Client: What is the target, and where does the binder sit?

Consultant: It is a bacterial carrier domain-containing protein, possibly just one domain of it. The site spans helices and nearby loops, mixing charged and hydrophobic side chains.

Client: Here is the target: MTEQEIFAVLRRHLLDVLPELDESRIQLDRSMKDLGANSIDRMDVVIGVQDELGVNVPTSAMKDVHDLRSLVVALQAHS

And the starting antibody Fv: VH: QVQLQQSGPELEKPGASVKISCKASGYTSTDYDTNWVKQSHGKSLEWIGLIRAWKDIISYNQKFRGKATLTVDKSSSTAYMDLLSLTSEDSAVYFCARIRHGDVDGFYWGSGTPVTVSS VL: DIELTQSPAIMSASPGEKVTMTCSASSSVYFVHWYQQKSGTSPKRWIYDTSYLDSGVPGRFSGSGSGNSYSLTISSVEAEDDATYYCQQNVGGQGTFGSGTKVEIK

The predicted pose of the binder on its target:
Amino acid sequence: MTEQEIFAVLRRHLLDVLPELDESRIQLDRSMKDLGANSIDRMDVVIGVQDELGVNVPTSAMKDVHDLRSLVVALQAHS
Amino acid sequence: QVQLQQSGPELEKPGASVKISCKASGYTSTDYDTNWVKQSHGKSLEWIGLIRAWKDIISYNQKFRGKATLTVDKSSSTAYMDLLSLTSEDSAVYFCARIRHGDVDGFYWGSGTPVTVSS
Amino acid sequence: DIELTQSPAIMSASPGEKVTMTCSASSSVYFVHWYQQKSGTSPKRWIYDTSYLDSGVPGRFSGSGSGNSYSLTISSVEAEDDATYYCQQNVGGQGTFGSGTKVEIK
């Protein structure tokens, strides 16, 4: 899948978990924390995106994730 | 300020069941995630599970599957935990802890519900 | 299944001392939360997402770490810091707690 396709999936999961989130704030240079996701919310998003894409990103690889761009890159690298 | 109120102490016999409640005043919605935690006397905290009522998602610690059942009455914003087939190993203080989804602040703990199972 | 092992299990300190406690994970985690529990009371979330102080937590507390190794530091302990401190992680939706570090202030 392309990064754009993965980002579309990620955006949908973010809106599902944070339904009051302003969609215009979902930009690649933002973190889920910047968007207001607490640790439970972030875990929910990550699990949901991985399940939909059929990917398993190792937890150790997630330490390099600091924004939505780096999350999309990590998801793509492990697809 | 949110204060989580838990149901009072329980004294039960082996084989019985108990239902523990956890209610937050001032909330009327399904916006909360509720954790349940066990603490046996003088011991560490054990995570039992999490209920995300607004998504109908329940996650259990595998150790507590078949022992604990988590539910929510959304109309009263009351979370429940049922403990089944009690043994003396279930004697502990049980805590609920809540946070609204989308919040980083406002992580609140209940006062705890002691459960004593007679030997 | 991830185990969180805290060290030391018990420590003593005098007012004004710097103390550091650790939380070691059996495999990599994203972060830890820290909780303070005073005897006979409910826990309180103290530090979240490894390093962020919860509301009302004194500035003498700090948290750090990544991967498998995390720490909580009190730069200059005070009598009110007498408590047990627990770490917690949530990989895979499993909110595992650590074994705890009891801090006793003389």
């Amino acid at each position: 899948m392309t990064e754009q396709e993965i980002f579309a999936v990620l955006r949908r999961h973010l809106l599902d978990v944070l339904p009051e989130l302003d969609e215009s704030r979902i930009q690649l240079d933002r973190s889920m924390k910047d968007l207001g996701a607490n640790s439970i919310d972030r875990m929910d998003v990550v699990i949901g995106v991985q399940d939909e894409l059929g990917v398993n990103v190792p937890t150790s690889a997630m330490k390099d994730v600091h924004d939505l761009r780096s999350l999309v890159v990590a998801l793509q690298a492990h697809s | 300020q949110v204060q989580l109120q838990q149901s009072g102490p329980e004294l039960e016999k082996p084989g019985a069941s108990v239902k523990i409640s956890c209610k937050a005043s001032g909330y009327t919605s399904t916006d909360y995630d509720t954790n349940w935690v066990k603490q046996s006397h003088g011991k560490s905290l054990e995570w039992i599970g999490l209920i995300r009522a607004w998504k109908d998602i329940i996650s259990y610690n595998q150790k507590f599957r078949g022992k604990a059942t988590l539910t929510v009455d959304k109309s009263s914003s009351t979370a429940y935990m049922d403990l089944l087939s009690l043994t003396s190993e279930d004697s502990a203080v049980y805590f609920c802890a809540r946070i609204r989804h989308g919040d980083v602040d406002g992580f609140y703990w209940g006062s705890g519900t002691p459960v004593t199972v007679s030997s | 299944d991830i185990e969180l092992t805290q060290s030391p299990a018990i420590m003593s300190a005098s007012p004004g001392e710097k103390v550091t406690m650790t939380c070691s994970a059996s495999s990599s985690v994203y972060f830890v939360h820290w909780y303070q529990q005073k005897s006979g009371t409910s826990p309180k979330r103290w530090i979240y997402d490894t390093s962020y102080l919860d509301s009302g937590v004194p500035g003498r507390f700090s948290g750090s770490g990544s991967g498998n190794s995390y720490s909580l530091t009190i730069s200059s302990v005070e009598a009110e810091d007498d408590a047990t401190y627990y770490c917690q992680q949530n990989v895979g939706g499993q909110g595992t707690f650590g074994s705890g570090t009891k801090v006793e202030i003389k």

Consultant: Binder residues carry HC for heavy chain or LC for light chain, and unlabelled residues are the target's. Numbering is sequential along each chain. Every structure and outcome here is computed, not measured.

Client: Imagine a first round with HC Lys55 to Leu, HC Ile99 to Leu and LC Tyr52 to Val. How does affinity compare with the template, our best design so far?

Consultant: Predicted affinity is far lower. HC Lys55 forms salt bridges with Asp16 and Asp44, which leucine cannot do. HC Ile99 grazes Asn38 and Ile40, and LC Tyr52 rests against Lys33. The variant cannot be placed reliably, so blaming the lost charge is only an inference.

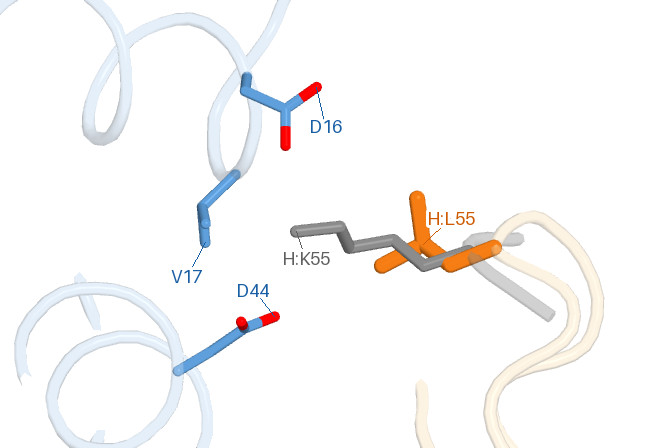
HC Lys55 to Leu, overlaid on the earlier pose, with the old side chain gray, the new orange, and target Asp16, Val17 and Asp44 blue. Each close-up shows one of several predicted models, with close polar atoms joined by dashes; the text counts only contacts that most of the models share.

Client: How does HC Lys55 to Arg alter the interaction?

Consultant: The predicted interaction is enhanced, and this becomes the template. Arginine keeps the Asp44 salt bridge and lies against Asp16 instead of bridging to it. Its broad, positive tip may suit this acidic patch beside CDR-H2.

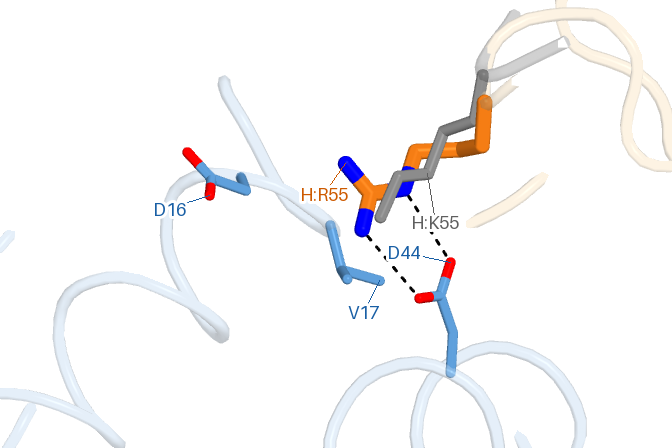
HC Lys55 to Arg beside Asp16, Val17 and Asp44.

Client: Does binding survive HC Asp103 to Tyr with LC Phe31 to Leu?

Consultant: It weakens in the prediction. HC 103 keeps its backbone hydrogen bond to Asn38, but LC 31 loses its packing against Ser39, and LC Asn90 its hydrogen bond there. A poorer hold on Ser39 may be responsible.

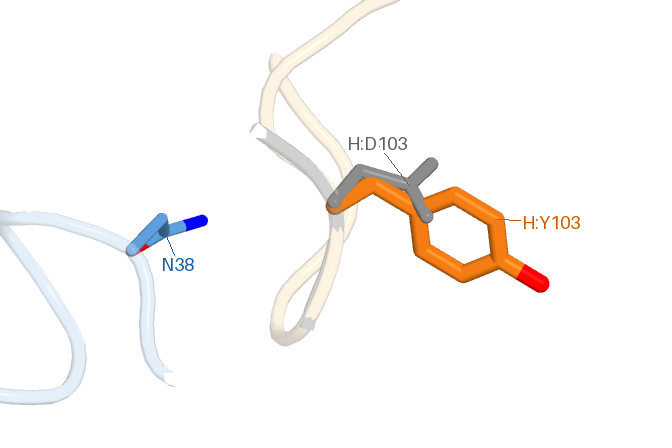
HC Asp103 to Tyr beside Asn38.

Client: Would HC Asp33 to Thr, HC Ile99 to Gln and LC Asn90 to Ile beat the template?

Consultant: They are expected to fall far short. HC Gln99 reaches Asn38, but HC Thr33 only brushes Ile40, where aspartate packs. LC Ile90 trades the Ser39 hydrogen bond for contact with Ile40 and Met43, and HC Arg52 loses its Asp41 salt bridge.

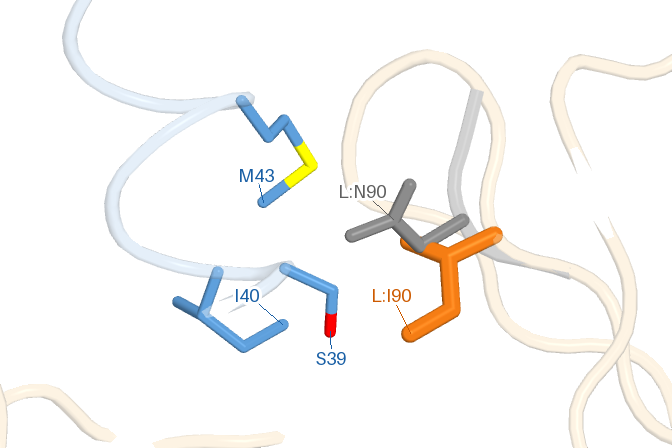
LC Asn90 to Ile near Ser39, Ile40 and Met43.

Client: Do just HC Asp33 to Thr and LC Asn90 to Ile tighten or loosen the complex?

Consultant: They greatly loosen the modelled complex, leaving no trustworthy pose. This pair is therefore harmful without the glutamine, perhaps by disturbing the fit around Ser39 and Ile40.

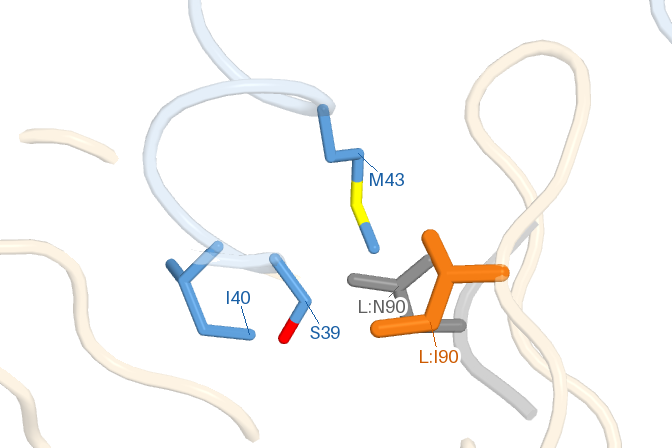
LC Asn90 to Ile with Ser39, Ile40 and Met43.

Client: How does affinity compare with HC Ile99 to Gln, LC Tyr30 to Trp and LC Tyr52 to Asp?

Consultant: Predicted affinity is higher, and all three join the template. Where LC Tyr30 touches Thr59 and Met62, the larger tryptophan covers hydrophobic Met43, Val46, Met62 and Val65 and hydrogen-bonds to the Met62 backbone. LC Asp52 turns packing against Lys33 into a salt bridge, and HC Gln99 settles against Asn38. Any of these could contribute.

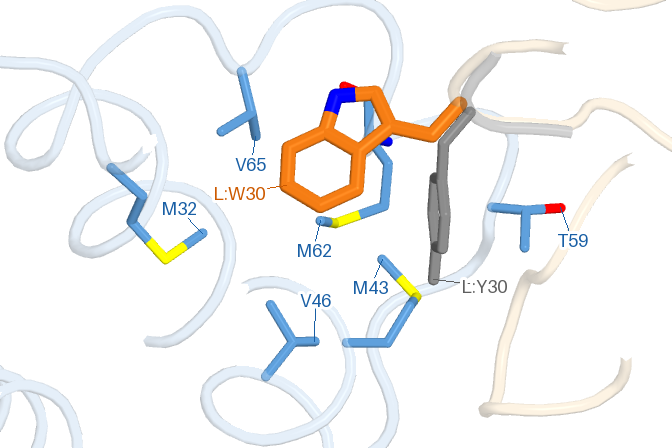
LC Tyr30 to Trp among Met43, Val46, Thr59, Met62 and Val65.

Client: What do HC Arg55 to Ser and HC Gly102 to Ile do to the interaction?

Consultant: The predicted interaction is sharply diminished, with no dependable pose. Serine cannot form the Asp44 salt bridge, and isoleucine may crowd the spot where HC Gly102's backbone bonds to Asp41.

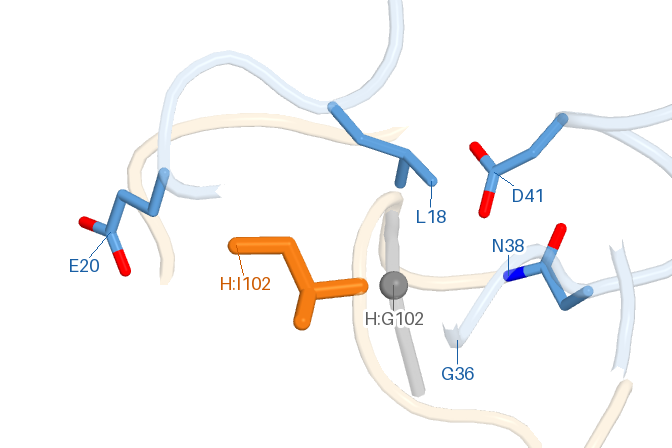
HC Gly102 to Ile, overlaid on the earlier pose, near Gly36, Asn38 and Asp41.

Client: Does binding stay intact with HC Asp31 to Arg and HC His101 to Ser?

Consultant: Yes, predicted binding is about even, so the template stays. HC 31, previously without steady contact, reaches Pro19 and pairs with Glu20. HC Ser101 replaces glancing contacts with hydrogen bonds to Asp41 and the Val17 backbone. However, LC Trp30 loses Met43 and Val46, possibly cancelling the gains.

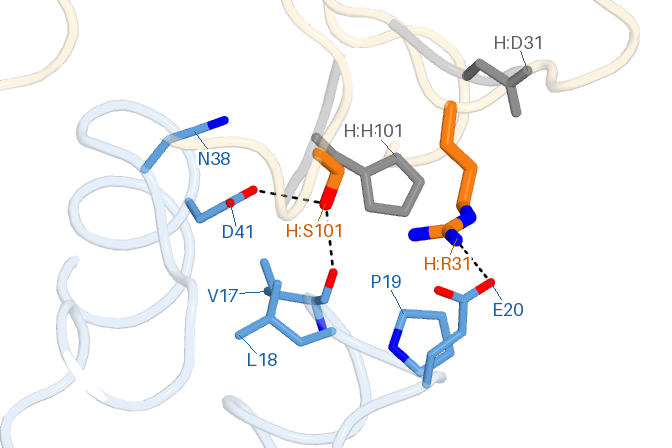
HC His101 to Ser and HC Asp31 to Arg near Val17, Pro19, Glu20 and Asp41.

Client: If built, would HC Arg55 to Tyr with LC Val91 to Leu outdo the template?

Consultant: Probably not; it is predicted to fall far behind. Neutral tyrosine gives up the Asp44 salt bridge, and neighbouring HC Trp54 loses Val17. LC 91 shifts from Thr59 to Met43. Bulk seems a poor substitute for charge at HC 55.

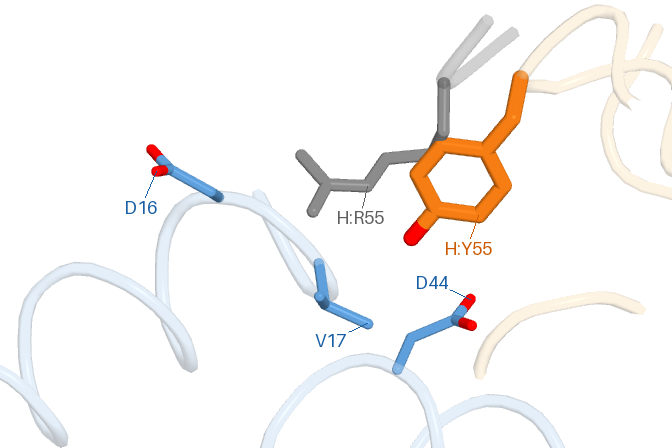
HC Arg55 to Tyr beside Asp16, Val17 and Asp44.

Client: Does HC Asp31 to Arg alone tighten or loosen things?

Consultant: It loosens the computed complex. Arginine reaches Pro19 without pairing with Glu20, and HC Asp103 loses its backbone bond to Asn38. The added contact apparently does not repay that loss.

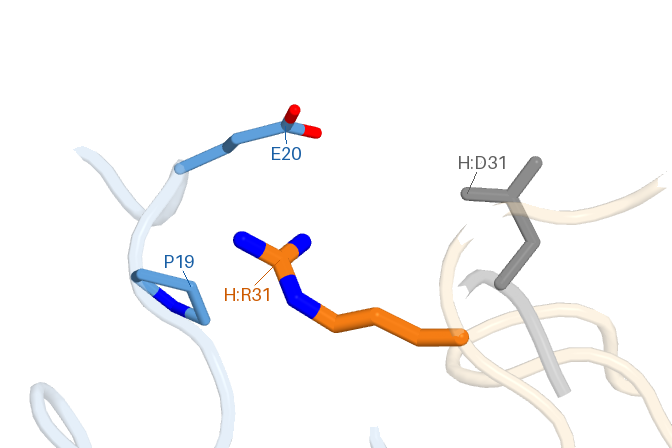
HC Asp31 to Arg beside Pro19 and Glu20.

Client: Picture HC Asn35 to Met with HC Arg100 to Ile. What happens to affinity?

Consultant: It is predicted to drop. HC 35 loses a faint touch on Ile40, while HC 100 keeps its backbone bond to Asn38. The cost may be indirect, since HC Arg52 loses its Asp41 salt bridge and HC Asp103 its Asn38 bond.

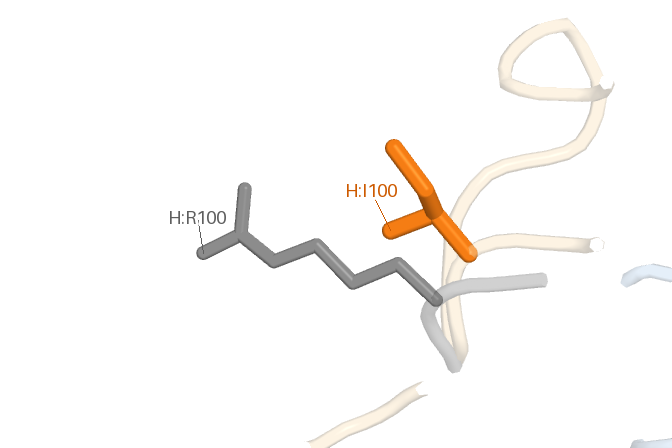
HC Arg100 to Ile, with no target residue close enough to draw.

Client: How does HC Arg55 to Lys change the interaction?

Consultant: The modelled interaction is diminished. Lysine still bridges to Asp44 but lacks the Asp16 packing, and LC Trp30 loses its Met62 hydrogen bond. This agrees with the earlier round, suggesting that shape matters alongside charge.

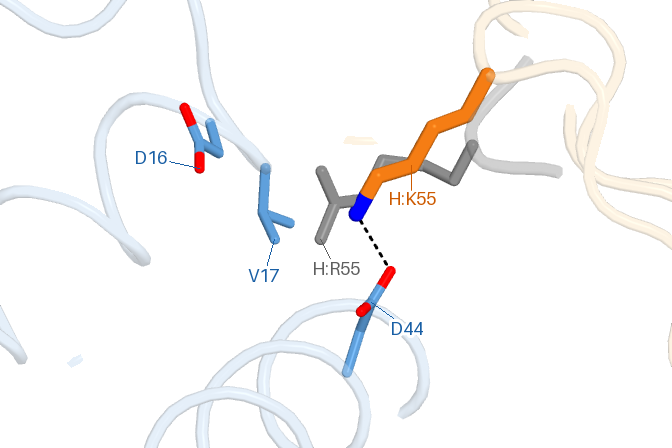
HC Arg55 to Lys beside Asp16, Val17 and Asp44.

Client: Does binding survive HC Asp31 to Arg with LC Gly93 to Phe?

Consultant: Yes, it is predicted to improve, and both enter the template. Glycine merely skims Met43 and Ile47, whereas phenylalanine extends from CDR-L3 onto Ile40, Met43, Asp44 and Ile47. HC Arg31 meets Pro19 and pairs with Glu20. Since that arginine hurts alone, the ring covering a largely hydrophobic surface is the likelier benefit.

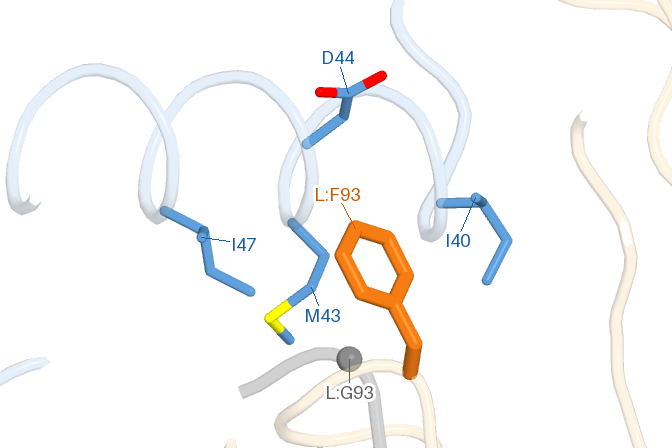
LC Gly93 to Phe among Ile40, Met43, Asp44 and Ile47.

Client: Would LC Phe93 to Ala beat that template?

Consultant: It is expected to fall far short. Alanine scarcely reaches Met43 and Ile47, and HC Arg31 and HC His101 lose their bonds to Glu20. This single edit isolates the ring's importance.

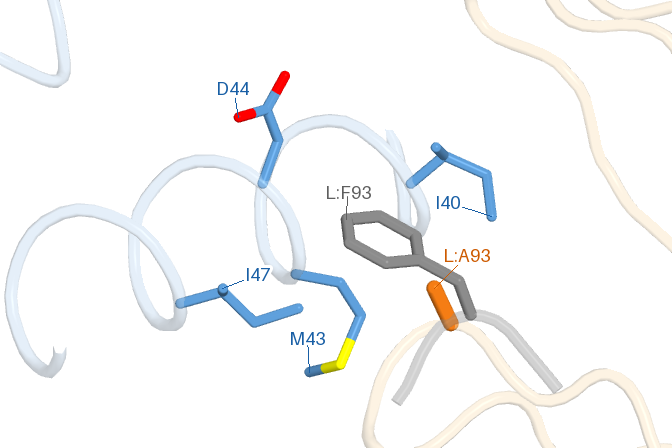
LC Phe93 to Ala among Ile40, Met43, Asp44 and Ile47.

Client: Is the complex tighter or looser with HC His101 to Met?

Consultant: Neither; modelled binding is roughly unchanged, and the template stays. Methionine exchanges Leu18 packing and the Glu20 hydrogen bond for contact with Pro19. HC Arg31's salt bridge goes too, suggesting that bonds to Glu20 are dispensable.

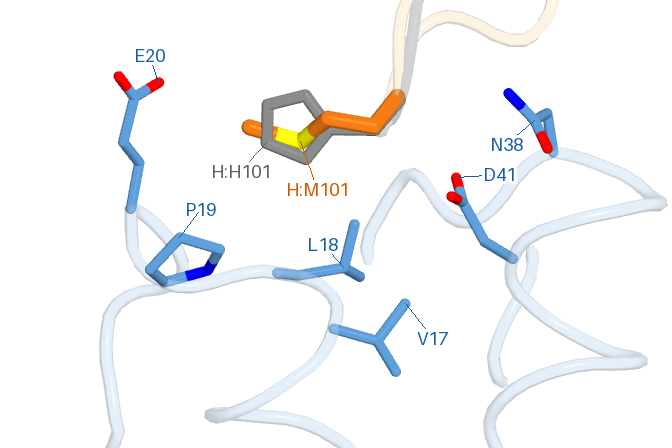
HC His101 to Met near Leu18, Pro19 and Glu20.

Client: Consider HC Arg52 to His, HC Trp54 to Met and LC Phe93 to Asn. How does affinity compare?

Consultant: Computed affinity is far lower. HC 52 loses its salt bridges to Asp41 and Asp44, HC 54 leaves Val17, and LC 93 gives up its hydrophobic packing. Histidine and asparagine both hydrogen-bond to Asp44, apparently a poor exchange.

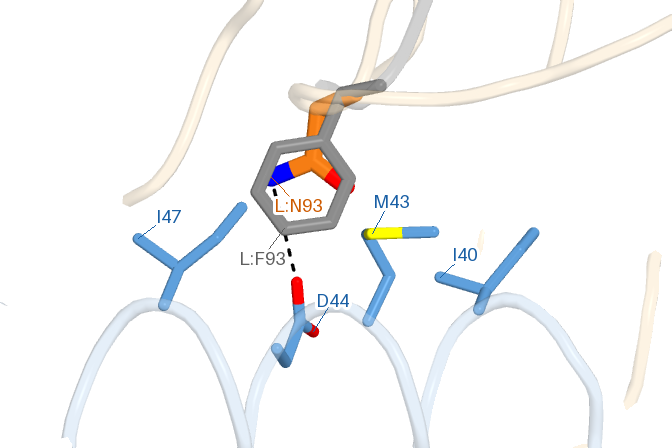
LC Phe93 to Asn among Ile40, Met43, Asp44 and Ile47.

Client: How do HC Leu50 to Thr, HC Asp103 to Ser and HC Val104 to Ile affect the interaction?

Consultant: It is diminished in the model. The shorter HC Thr50 loses Ile40, HC 103 remains marginal, and HC Ile104 keeps Lys33 but loses Gly36. Uncovering hydrophobic Ile40 is a plausible cause.

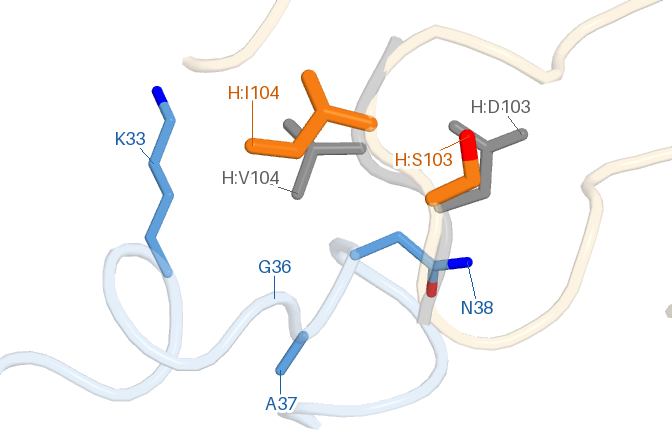
HC Val104 to Ile and HC Asp103 to Ser near Lys33, Gly36 and Asn38.

Client: Does binding stay intact with HC Asp103 to Glu and LC Asn90 to Arg?

Consultant: No, predicted binding weakens greatly. HC Glu103 gains a backbone bond to Asn38, but LC Arg90 loses the Ser39 hydrogen bond. It still touches Ile40 while HC Asp33 and HC Leu50 no longer do, which suggests crowding.

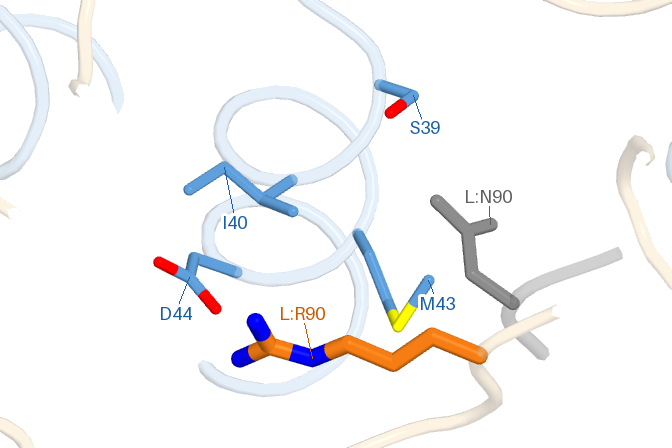
LC Asn90 to Arg near Ser39, Ile40, Met43 and Asp44.

Client: Which design is best overall?

Consultant: The one carrying HC Asp31 to Arg, HC Lys55 to Arg, HC Ile99 to Gln, LC Tyr30 to Trp, LC Tyr52 to Asp and LC Gly93 to Phe. It is predicted to bind far better than the start, with a confidently modelled interface.

Its sequence is: VH: QVQLQQSGPELEKPGASVKISCKASGYTSTRYDTNWVKQSHGKSLEWIGLIRAWRDIISYNQKFRGKATLTVDKSSSTAYMDLLSLTSEDSAVYFCARQRHGDVDGFYWGSGTPVTVSS VL: DIELTQSPAIMSASPGEKVTMTCSASSSVWFVHWYQQKSGTSPKRWIYDTSDLDSGVPGRFSGSGSGNSYSLTISSVEAEDDATYYCQQNVGFQGTFGSGTKVEIK

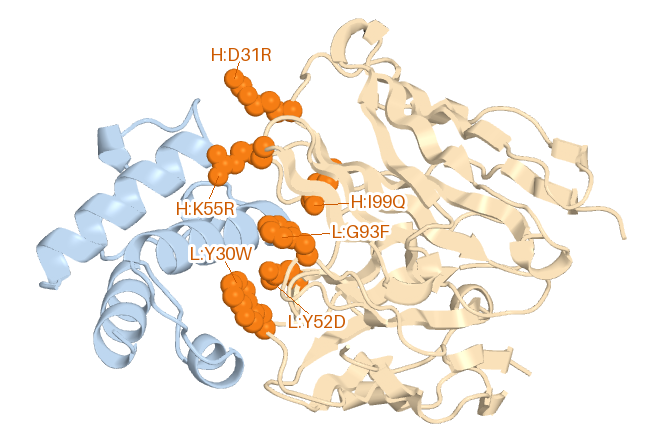
The final complex, with the target pale blue, the binder pale orange and the changed side chains as orange spheres.

Client: So what does this target want from a binder?

Consultant: The predictions favor large aromatics over the hydrophobic surface around Met43, namely LC Phe93 and LC Trp30. They also favor arginines facing the acids, with HC Arg52 at Asp41 and Asp44, and HC Arg55 at Asp44. Single edits support LC Phe93 and HC Arg55, while the other two rest on combined edits.

With that same caution, they favor a small hydrogen-bonding LC Asn90 and an aromatic LC Phe31 at Ser39, hydrophobic HC Leu50 at Ile40, polar HC Gln99 at Asn38, and acidic LC Asp52 at Lys33. HC 101 tolerates some change. The things to avoid are removing the charge at HC 55, shrinking LC 93, and probably adding bulk at LC 90 or HC 102.